# Mutating a nanobody against an anti-sigma factor antagonist

The target was an anti-sigma factor antagonist from the Bacteroidota/Chlorobiota group.

Target sequence: MAVKTSTLDGGVGLIEVKGSLAGGEETDQLRRAVAGFADRNYDKLIVDLSGVTYMNSTAIGVLVGAHTSYTRKGWKVKLTGLNKNIDSIFVITKLSLVFDVHDSLDEAKVSFT

Starting nanobody, numbered sequentially: QVQLVESGGGSVQAGGSLRLSCVASGDISSLKIVGWFRQAPGKEREGVAALRLSLGNTYYADSVKGRFTVSLDNAKNTVYLQMNSLKPEDTALYYCAAKVRLSGYYLDPENYDYWGQGTQVTVSA

Predicted structure:
């Protein structure tokens, strides 16, 4: 399973992603996971990308959509675990202005407190 | 409660090289990015280069790509800016700065939390 969902203390949804997010089934799994937490009114979401090796524009679009949807409701989405290549893409495309990025899951969790 | 101290500035002829150093002290465990900025007389401070400390990624302004290299010595808590093929337009006061958050544009001075005093670089024709 490329996408794993769970909950953390304090009503935080956690989505853990592995592998390549190239617009196929893995990207659809991510989209459904975000929607699932939103449907259950989880106002705090962490997407842990530490297992992700590659992302295309479709996968990035899913994250942007999640951010936009959450922000409109006053809800928060945090990203963690970007590798070097993905971090470079986020900086070059200026997505670092959009997303609240943390180095680790632990740092992302603490940032909600 | 972070202090940044730059050194290594000076005068050099066009085509020459200099290496700037930025030594960080204090509560440095919170730092995420170290950036180099410069300000020429009558101009606004502009981003030159940045280093993402945990990943080691480096980012450069287009005007310095291929000529400048940023690096880290963890043992000395020191970030370097190697400046090669220097041009008169590189003349400026160079600042080391650090930020505690990963969000924001890495070459935007308004996103940085701590600043050094600056070190002068003068490149003569």
């Amino acid at each position: 399973m490329a996408v794993k969902t769970s909950t953390l203390d304090g009503g935080v949804g956690l989505i853990e992603v592995k592998g390549s997010l190239a617009g196929g089934e893995e990207t659809d799994q991510l989209r459904r996971a975000v929607a699932g937490f939103a449907d259950r009114n989880y106002d705090k979401l962490i997407v842990d990308l530490s297992g992700v090796t590659y992302m295309n524009s479709t996968a990035i679009g899913v994250l942007v959509g999640a951010h936009t949807s959450y922000t409109r409701k006053g809800w928060k989405v945090k990203l963690t675990g970007l590798n070097k290549n993905i971090d470079s893409i986020f900086v070059i495309t200026k997505l670092s202005l959009v997303f609240d990025v943390h180095d680790s899951l632990d740092e992302a969790k603490v940032s909600f407190t | 409660q972070v202090q940044l101290v730059e050194s290594g500035g000076g005068s050099v002829q066009a085509g020459g090289s200099l290496r700037l150093s930025c030594v960080a002290s204090g509560d440095i465990s919170s730092l995420k990015i170290v950036g180099w900025f410069r300000q020429a007389p009558g101009k606004e401070r502009e981003g030159v280069a940045a280093l993402r400390l945990s990943l080691g990624n480096t980012y450069y302004a287009d005007s310095v790509k291929g000529r400048f290299t940023v690096s880290l010595d963890n043992a000395k808590n020191t970030v370097y800016l190697q400046m090669n093929s220097l041009k008169p337009e590189d003349t400026a006061l160079y600042y080391c700065a650090a930020k505690v958050r990963l969000s924001g544009y890495y070459l935007d001075p308004e996103n940085y939390d701590y600043w050094g005093q600056g070190t002068q670089v003068t490149v003569s024709a």

All structures and binding effects described here were computed, and none was measured.

## 1. Ser103Thr

The binder's Ser103, in CDR3, only grazed target Ser96, Phe99 and Asp100. With threonine there, predicted binding was essentially unchanged. Thr103 formed a hydrogen bond to Asp100 that apparently added little, and the starting sequence remained the working design.

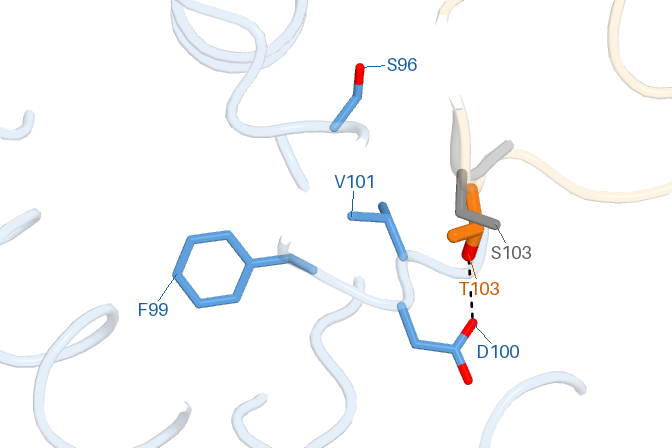
Ser103Thr with the old side chain in gray, the new one in orange, and target Ser96, Phe99, Asp100 and Val101 in blue. Only one of the repeated predictions is pictured each time, with dashes for its possible hydrogen bonds; the text goes by what most predictions agree on, which may be fewer bonds.

## 2. Gly104Met

Gly104 in CDR3 made two hydrogen bonds to target Ser96, one of them backbone to backbone. The mutant was predicted to bind more weakly and was dropped. Met104 lost both bonds and merely brushed target Leu97, suggesting that a side chain disturbed the loop's close approach.

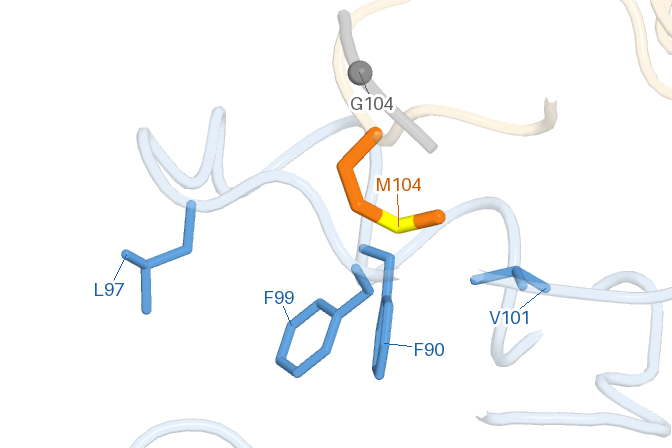
Gly104Met near target Phe90, Leu97, Phe99 and Val101, with the old binder laid onto the new pose.

## 3. Tyr106Phe

Tyr106 in CDR3 hydrogen-bonded to target Asp87 and rested against Val91. Predicted affinity stayed about level, so the working design kept tyrosine. Phe106 retained the Val91 contact, while the Asp87 bond and a few contacts elsewhere disappeared. The hydroxyl therefore seemed dispensable.

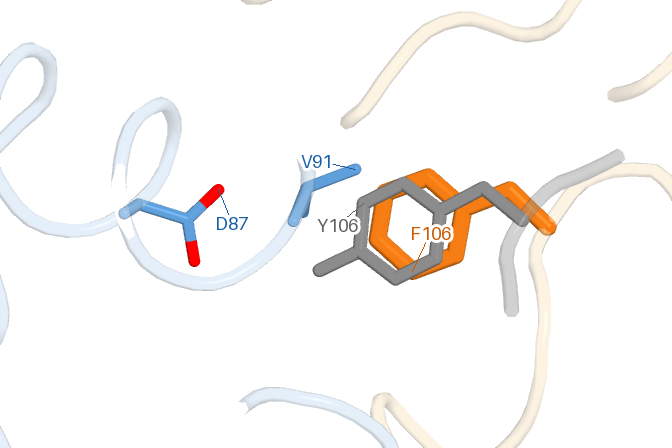
Tyr106Phe beside target Asp87 and Val91.

## 4. Asn57Asp + Tyr106Arg

Asn57 in CDR2 lay against target Lys84 and hydrogen-bonded to its backbone, as well as to Asp87 and Ser88. The binder's Tyr106 touched target Asp87 and Val91. This mutant was far less likely to bind, by the model, and was discarded. It could not be placed reliably on the target. A negative charge near Asp87 or a positive one against hydrophobic Val91 could have been responsible.

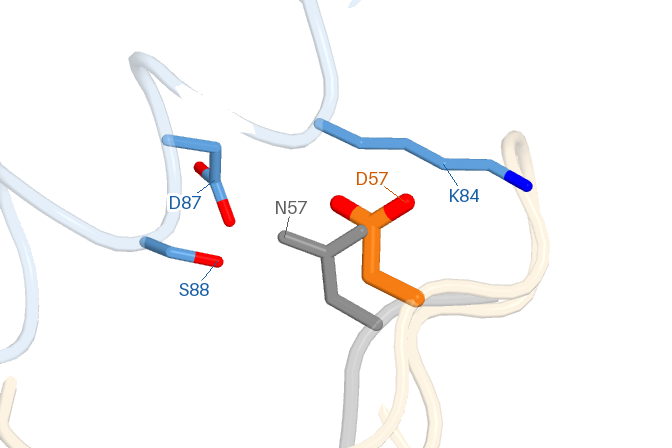
Asn57Asp with target Lys84, Asp87 and Ser88.

## 5. Asn57Lys + Tyr106Phe

The same two binder residues, which contacted the target helix from Lys84 to Val91, changed again. Predicted binding was much weaker, and the pair was dropped. No dependable binding arrangement emerged. Since Tyr106Phe alone had been neutral, Lys57 was the likely cause, perhaps because a long, charged side chain could not reproduce asparagine's compact fit.

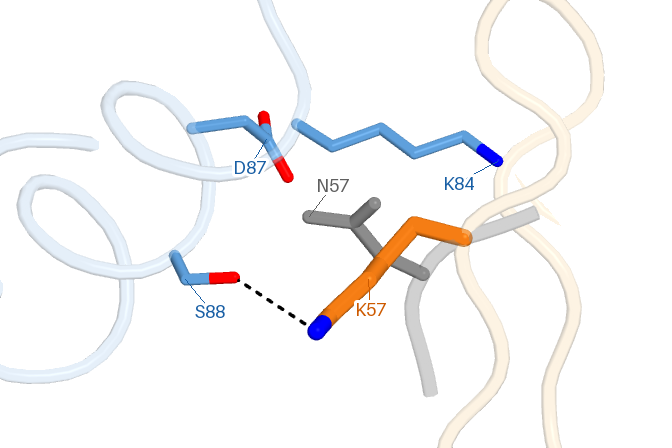
Asn57Lys with target Lys84, Asp87 and Ser88.

## 6. Ser54Arg + Tyr106Asp

Ser54 in CDR2 hydrogen-bonded to target Asp103, while the binder's Tyr106 met target Asp87 and Val91. The calculation showed no real preference, leaving the working design in place. Arg54 packed and formed a salt bridge with Asp103, and bonded to the target's Leu82 backbone. Asp106 made no lasting contact, and the binder's Arg52 lost its own bridge to Asp103. Gains and losses may have cancelled.

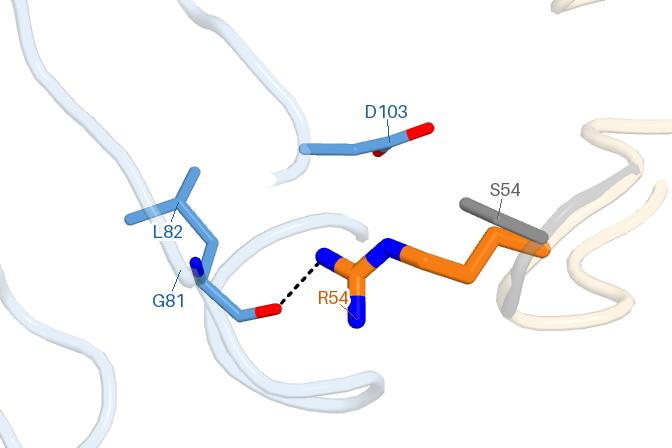
Ser54Arg near target Gly81, Leu82 and Asp103.

## 7. Leu102Ile + Tyr105Thr

In CDR3, Leu102 lay across target Val101, His102 and Asp103, and Tyr105 leaned on target Leu97. Predicted affinity increased, and both mutations entered the working design. The new residues touched the same partners, so the contacts did not explain the gain. Both are beta-branched and might have steadied the loop, but neither was tested alone.

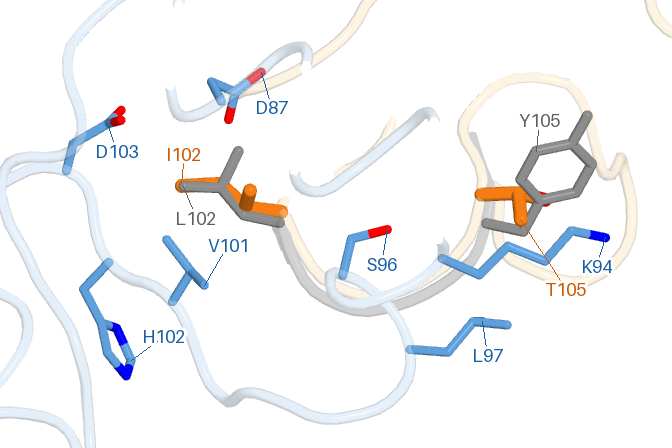
Leu102Ile + Tyr105Thr with target residues including Leu97, Val101, His102 and Asp103.

## 8. Ser54Leu

The binder's Ser54 still hydrogen-bonded to target Asp103. The leucine mutant was predicted to bind more tightly and was carried forward. Leu54 traded that bond for packing against Asp103, and the binder's Tyr59 lost its bond to target Asp87. Covering more surface may have been worth more than serine's bond, since Asp103 already had charged binder partners in Lys32 and Arg52.

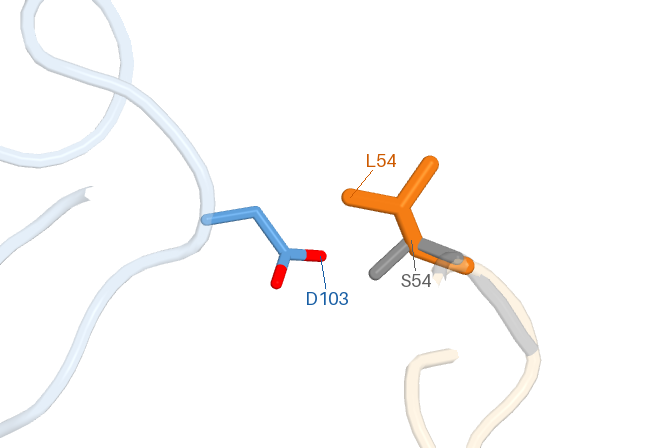
Ser54Leu beside target Asp103.

## 9. Asn57Tyr

In the working design, Asn57 now contacted only target Lys84, through packing and a hydrogen bond to its backbone. The calculation strongly disfavored tyrosine, so asparagine stayed. Tyr57 bonded to the backbone of target Leu82 and Lys84 and pressed against Asn83, Lys84 and Asp87. However, the binder's Lys32, Leu55 and Tyr59 each lost a packing contact, suggesting that the large ring made room for itself at their expense.

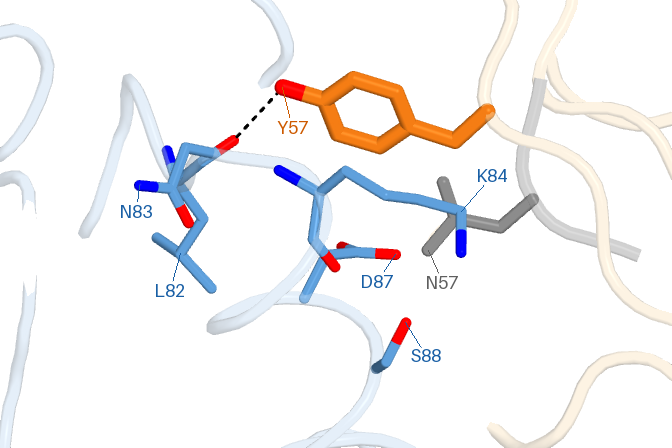
Asn57Tyr among target Leu82, Asn83, Lys84, Asp87 and Ser88.

## 10. Gly104Leu

The binder's Gly104 held target Ser96 through two hydrogen bonds. With leucine, predicted affinity decreased sharply, and the mutation was rejected. Leu104 packed against target Phe90 and Ser96 and kept one bond, but the backbone-to-backbone one vanished. Neighboring Ser103 also lost a bond it had by then formed to the target's Phe99 backbone. Added hydrophobic contact apparently could not replace that backbone fit.

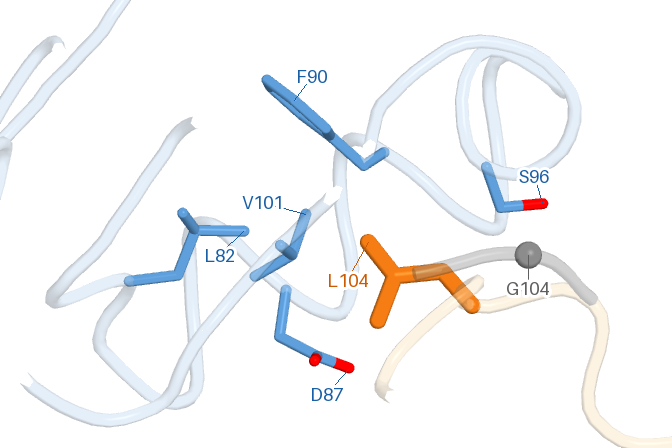
Gly104Leu near target Asp87, Phe90 and Ser96, with the old binder laid onto the new pose.

## 11. Gly104Tyr

Tyrosine next replaced the same binder glycine opposite target Ser96. Predicted binding was weaker, and glycine was retained. Tyr104 bonded to target Asp87 and packed against Asp87, Phe90, Val91 and Ser96. Like methionine and leucine, it gave up the backbone-to-backbone bond with Ser96, a plausible common cause of all three declines.

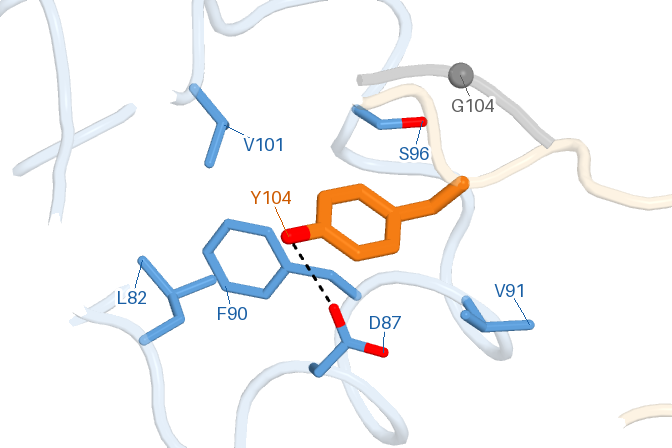
Gly104Tyr near target Asp87, Phe90, Val91 and Ser96, with the old binder laid onto the new pose.

## 12. Tyr106Val + Asn111Glu

By this point the binder's Tyr106 only packed against target Val91, and Asn111, also in CDR3, had no consistent target contact. The calculation favored this pair, which became the working design. Val106 kept the Val91 contact, Glu111 skimmed target Leu97, and the binder's Leu55 gained packing against target Lys84. A compact hydrophobic residue may have suited Val91, though the two contributions could not be separated.

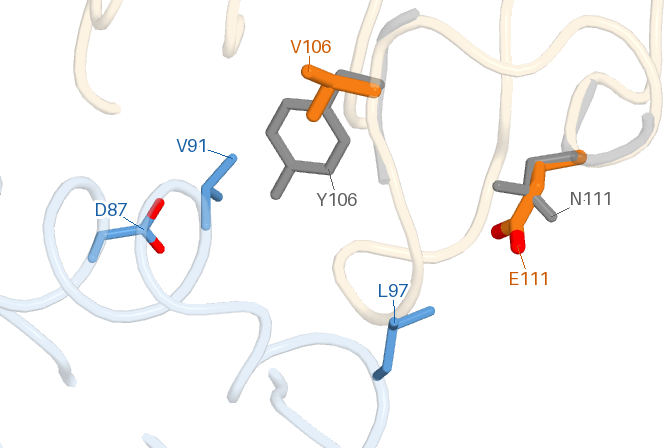
Tyr106Val + Asn111Glu with target Asp87, Val91 and Leu97.

## 13. Gly56Arg + Val106Phe

Gly56 in CDR2 lightly touched target Lys84, and the binder's Val106 sat against target Val91. By the model, the mutant was less likely to bind, and it was set aside. Arg56 and Phe106 made the same contacts as their predecessors, leaving the decline unexplained. Lost glycine flexibility, positive charge near Lys84 and the returning aromatic ring were all possibilities.

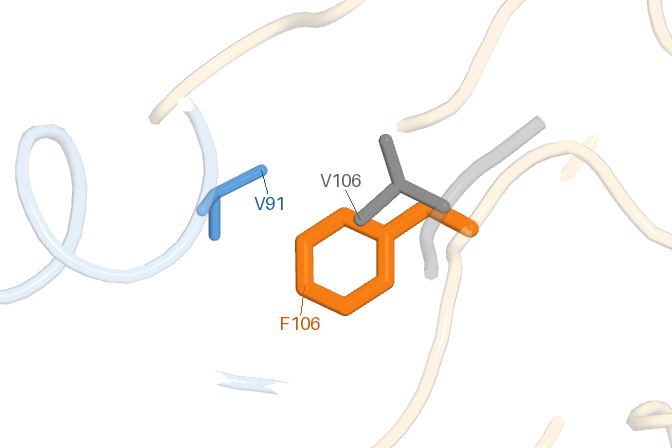
Val106Phe beside target Val91.

## 14. Ile102His + Ser103His

The binder's Ile102 covered target Val101, His102 and Asp103, while its Ser103 hydrogen-bonded to the backbone of target Phe99 and Val101. Predicted affinity fell steeply, and neither histidine was kept. The one at 102 bonded to target Asp87 but packed only against Val101. The one at 103 bonded to the Ser96 and Phe99 backbone and touched Leu97. The binder's Arg52 also lost its salt bridge to target Asp103. Together, the rings probably fitted poorly along the target strand.

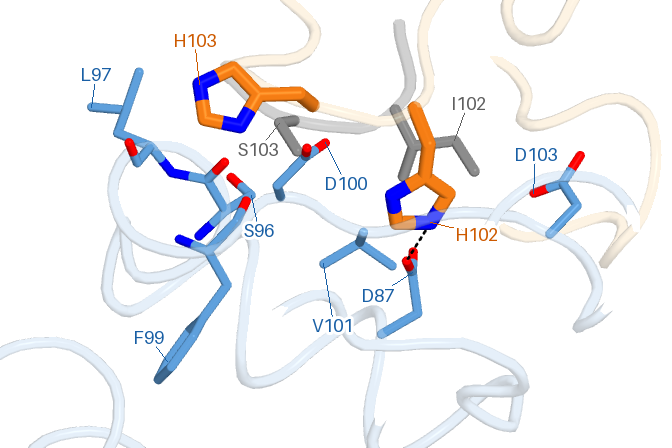
Ile102His + Ser103His with target residues including Asp87, Ser96, Phe99 and Val101.

## 15. Tyr59Pro

Tyr59 in CDR2 rested on target Val91. The proline mutant was predicted to bind far more weakly and was discarded. The model found no trustworthy placement for it. Proline removed both the aromatic ring and a backbone hydrogen-bond donor, so it may have distorted the binder as well as costing a contact.

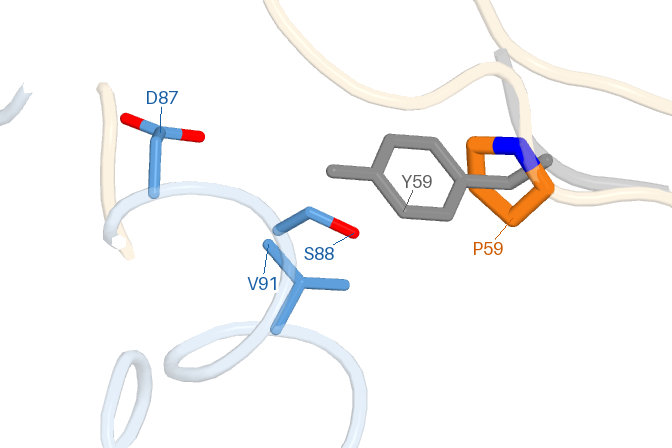
Tyr59Pro laid onto the earlier design's pose, near target Asp87, Ser88 and Val91.

## 16. Ser103Gly + Thr105Ser

The binder's Ser103 bonded to the backbone of target Phe99 and Val101, and its Thr105 packed against target Leu97. Predicted binding weakened, so the working design stood. Gly103 only grazed target Ser96, and Ser105 scarcely reached Leu97. Trimming had removed both hydrogen bonds and packing, and either loss could have mattered.

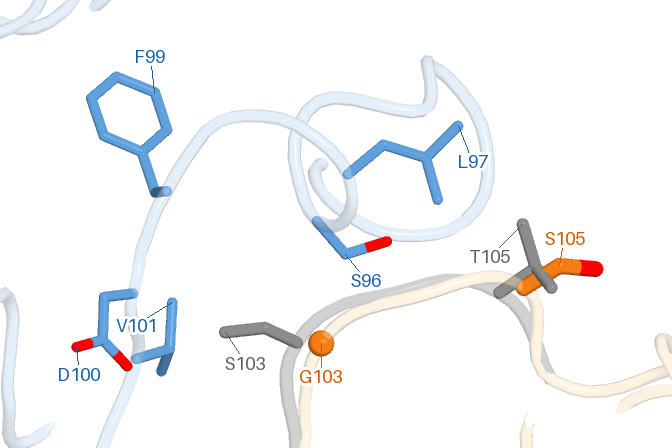
Ser103Gly + Thr105Ser near target Ser96, Leu97, Phe99, Asp100 and Val101.

## 17. Ile102Val

The binder's Ile102 spanned target Val101, His102 and Asp103. Shortening it left predicted affinity about the same, and isoleucine stayed. Val102 packed against Val101 alone, suggesting that the other two contacts contributed little.

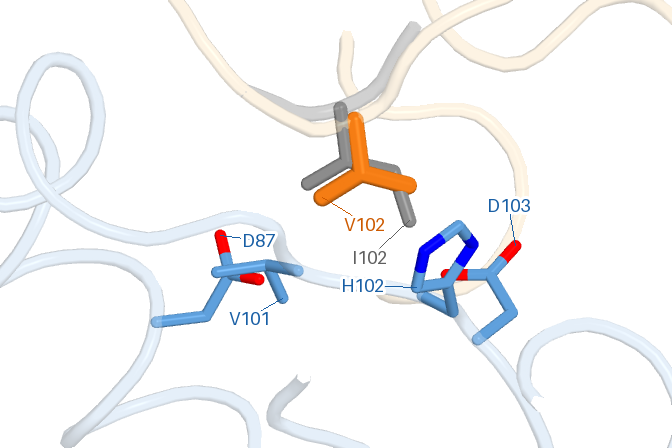
Ile102Val with target Asp87, Val101, His102 and Asp103.

## 18. Leu55Phe

Leu55 in CDR2 nestled against target Lys84 and Asp87. Phenylalanine was heavily disfavored by the calculation and was not adopted. Phe55 kept both contacts, reached target Asn83 and added a backbone hydrogen bond to Lys84. These contacts did not account for the drop, although the rigid ring may have fitted less comfortably.

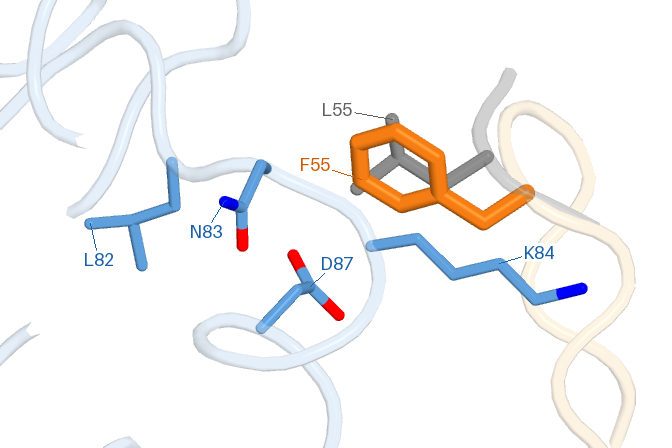
Leu55Phe near target Leu82, Asn83, Lys84 and Asp87.

## The final design and what the target wants

The best design was mutant 12, carrying Ser54Leu + Leu102Ile + Tyr105Thr + Tyr106Val + Asn111Glu. Its predicted binding was much stronger than that of the starting nanobody, and its interface was modelled with confidence.

Final sequence: QVQLVESGGGSVQAGGSLRLSCVASGDISSLKIVGWFRQAPGKEREGVAALRLLLGNTYYADSVKGRFTVSLDNAKNTVYLQMNSLKPEDTALYYCAAKVRISGTVLDPEEYDYWGQGTQVTVSA

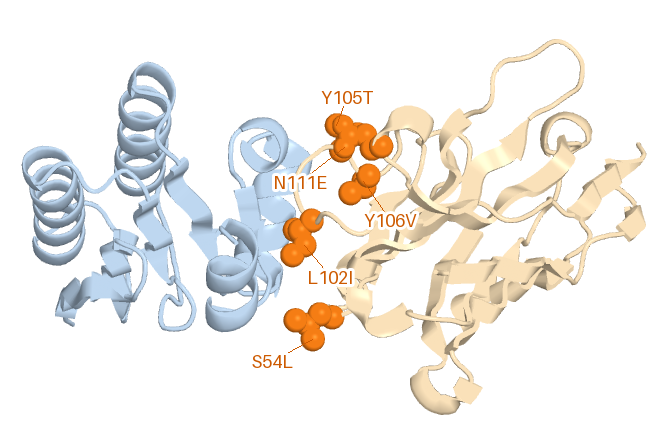
The final complex, with the target in pale blue, the binder in pale orange and the changed side chains as orange spheres.

The predictions favored a binder that met the target's acidic residues with positive charge: Lys32 against Asp103 and Glu107, and Arg52 against Asp87 and Asp103, though neither binder position was varied. In CDR2 they favored Leu54 on target Asp103, Leu55 and compact, polar Asn57 at target Lys84, and Tyr59 on target Val91.

In CDR3, the preferred pattern was a branched aliphatic residue at 102 against target Val101, a small hydroxyl side chain at 103, and glycine at 104 for backbone pairing with target Ser96. Thr105 on target Leu97 and Val106 on target Val91 completed the interface, each having arrived with another mutation.

The calculations argued against bulky residues at binder position 104, aromatic rings at 55 or 57, proline at 59 and probably charge at 57. Paired histidines at 102 and 103 were also disfavored, as was trimming 103 and 105 together. Larger side chains often added contacts while lowering predicted affinity, so preserving the existing fit appeared to matter more than touching additional residues.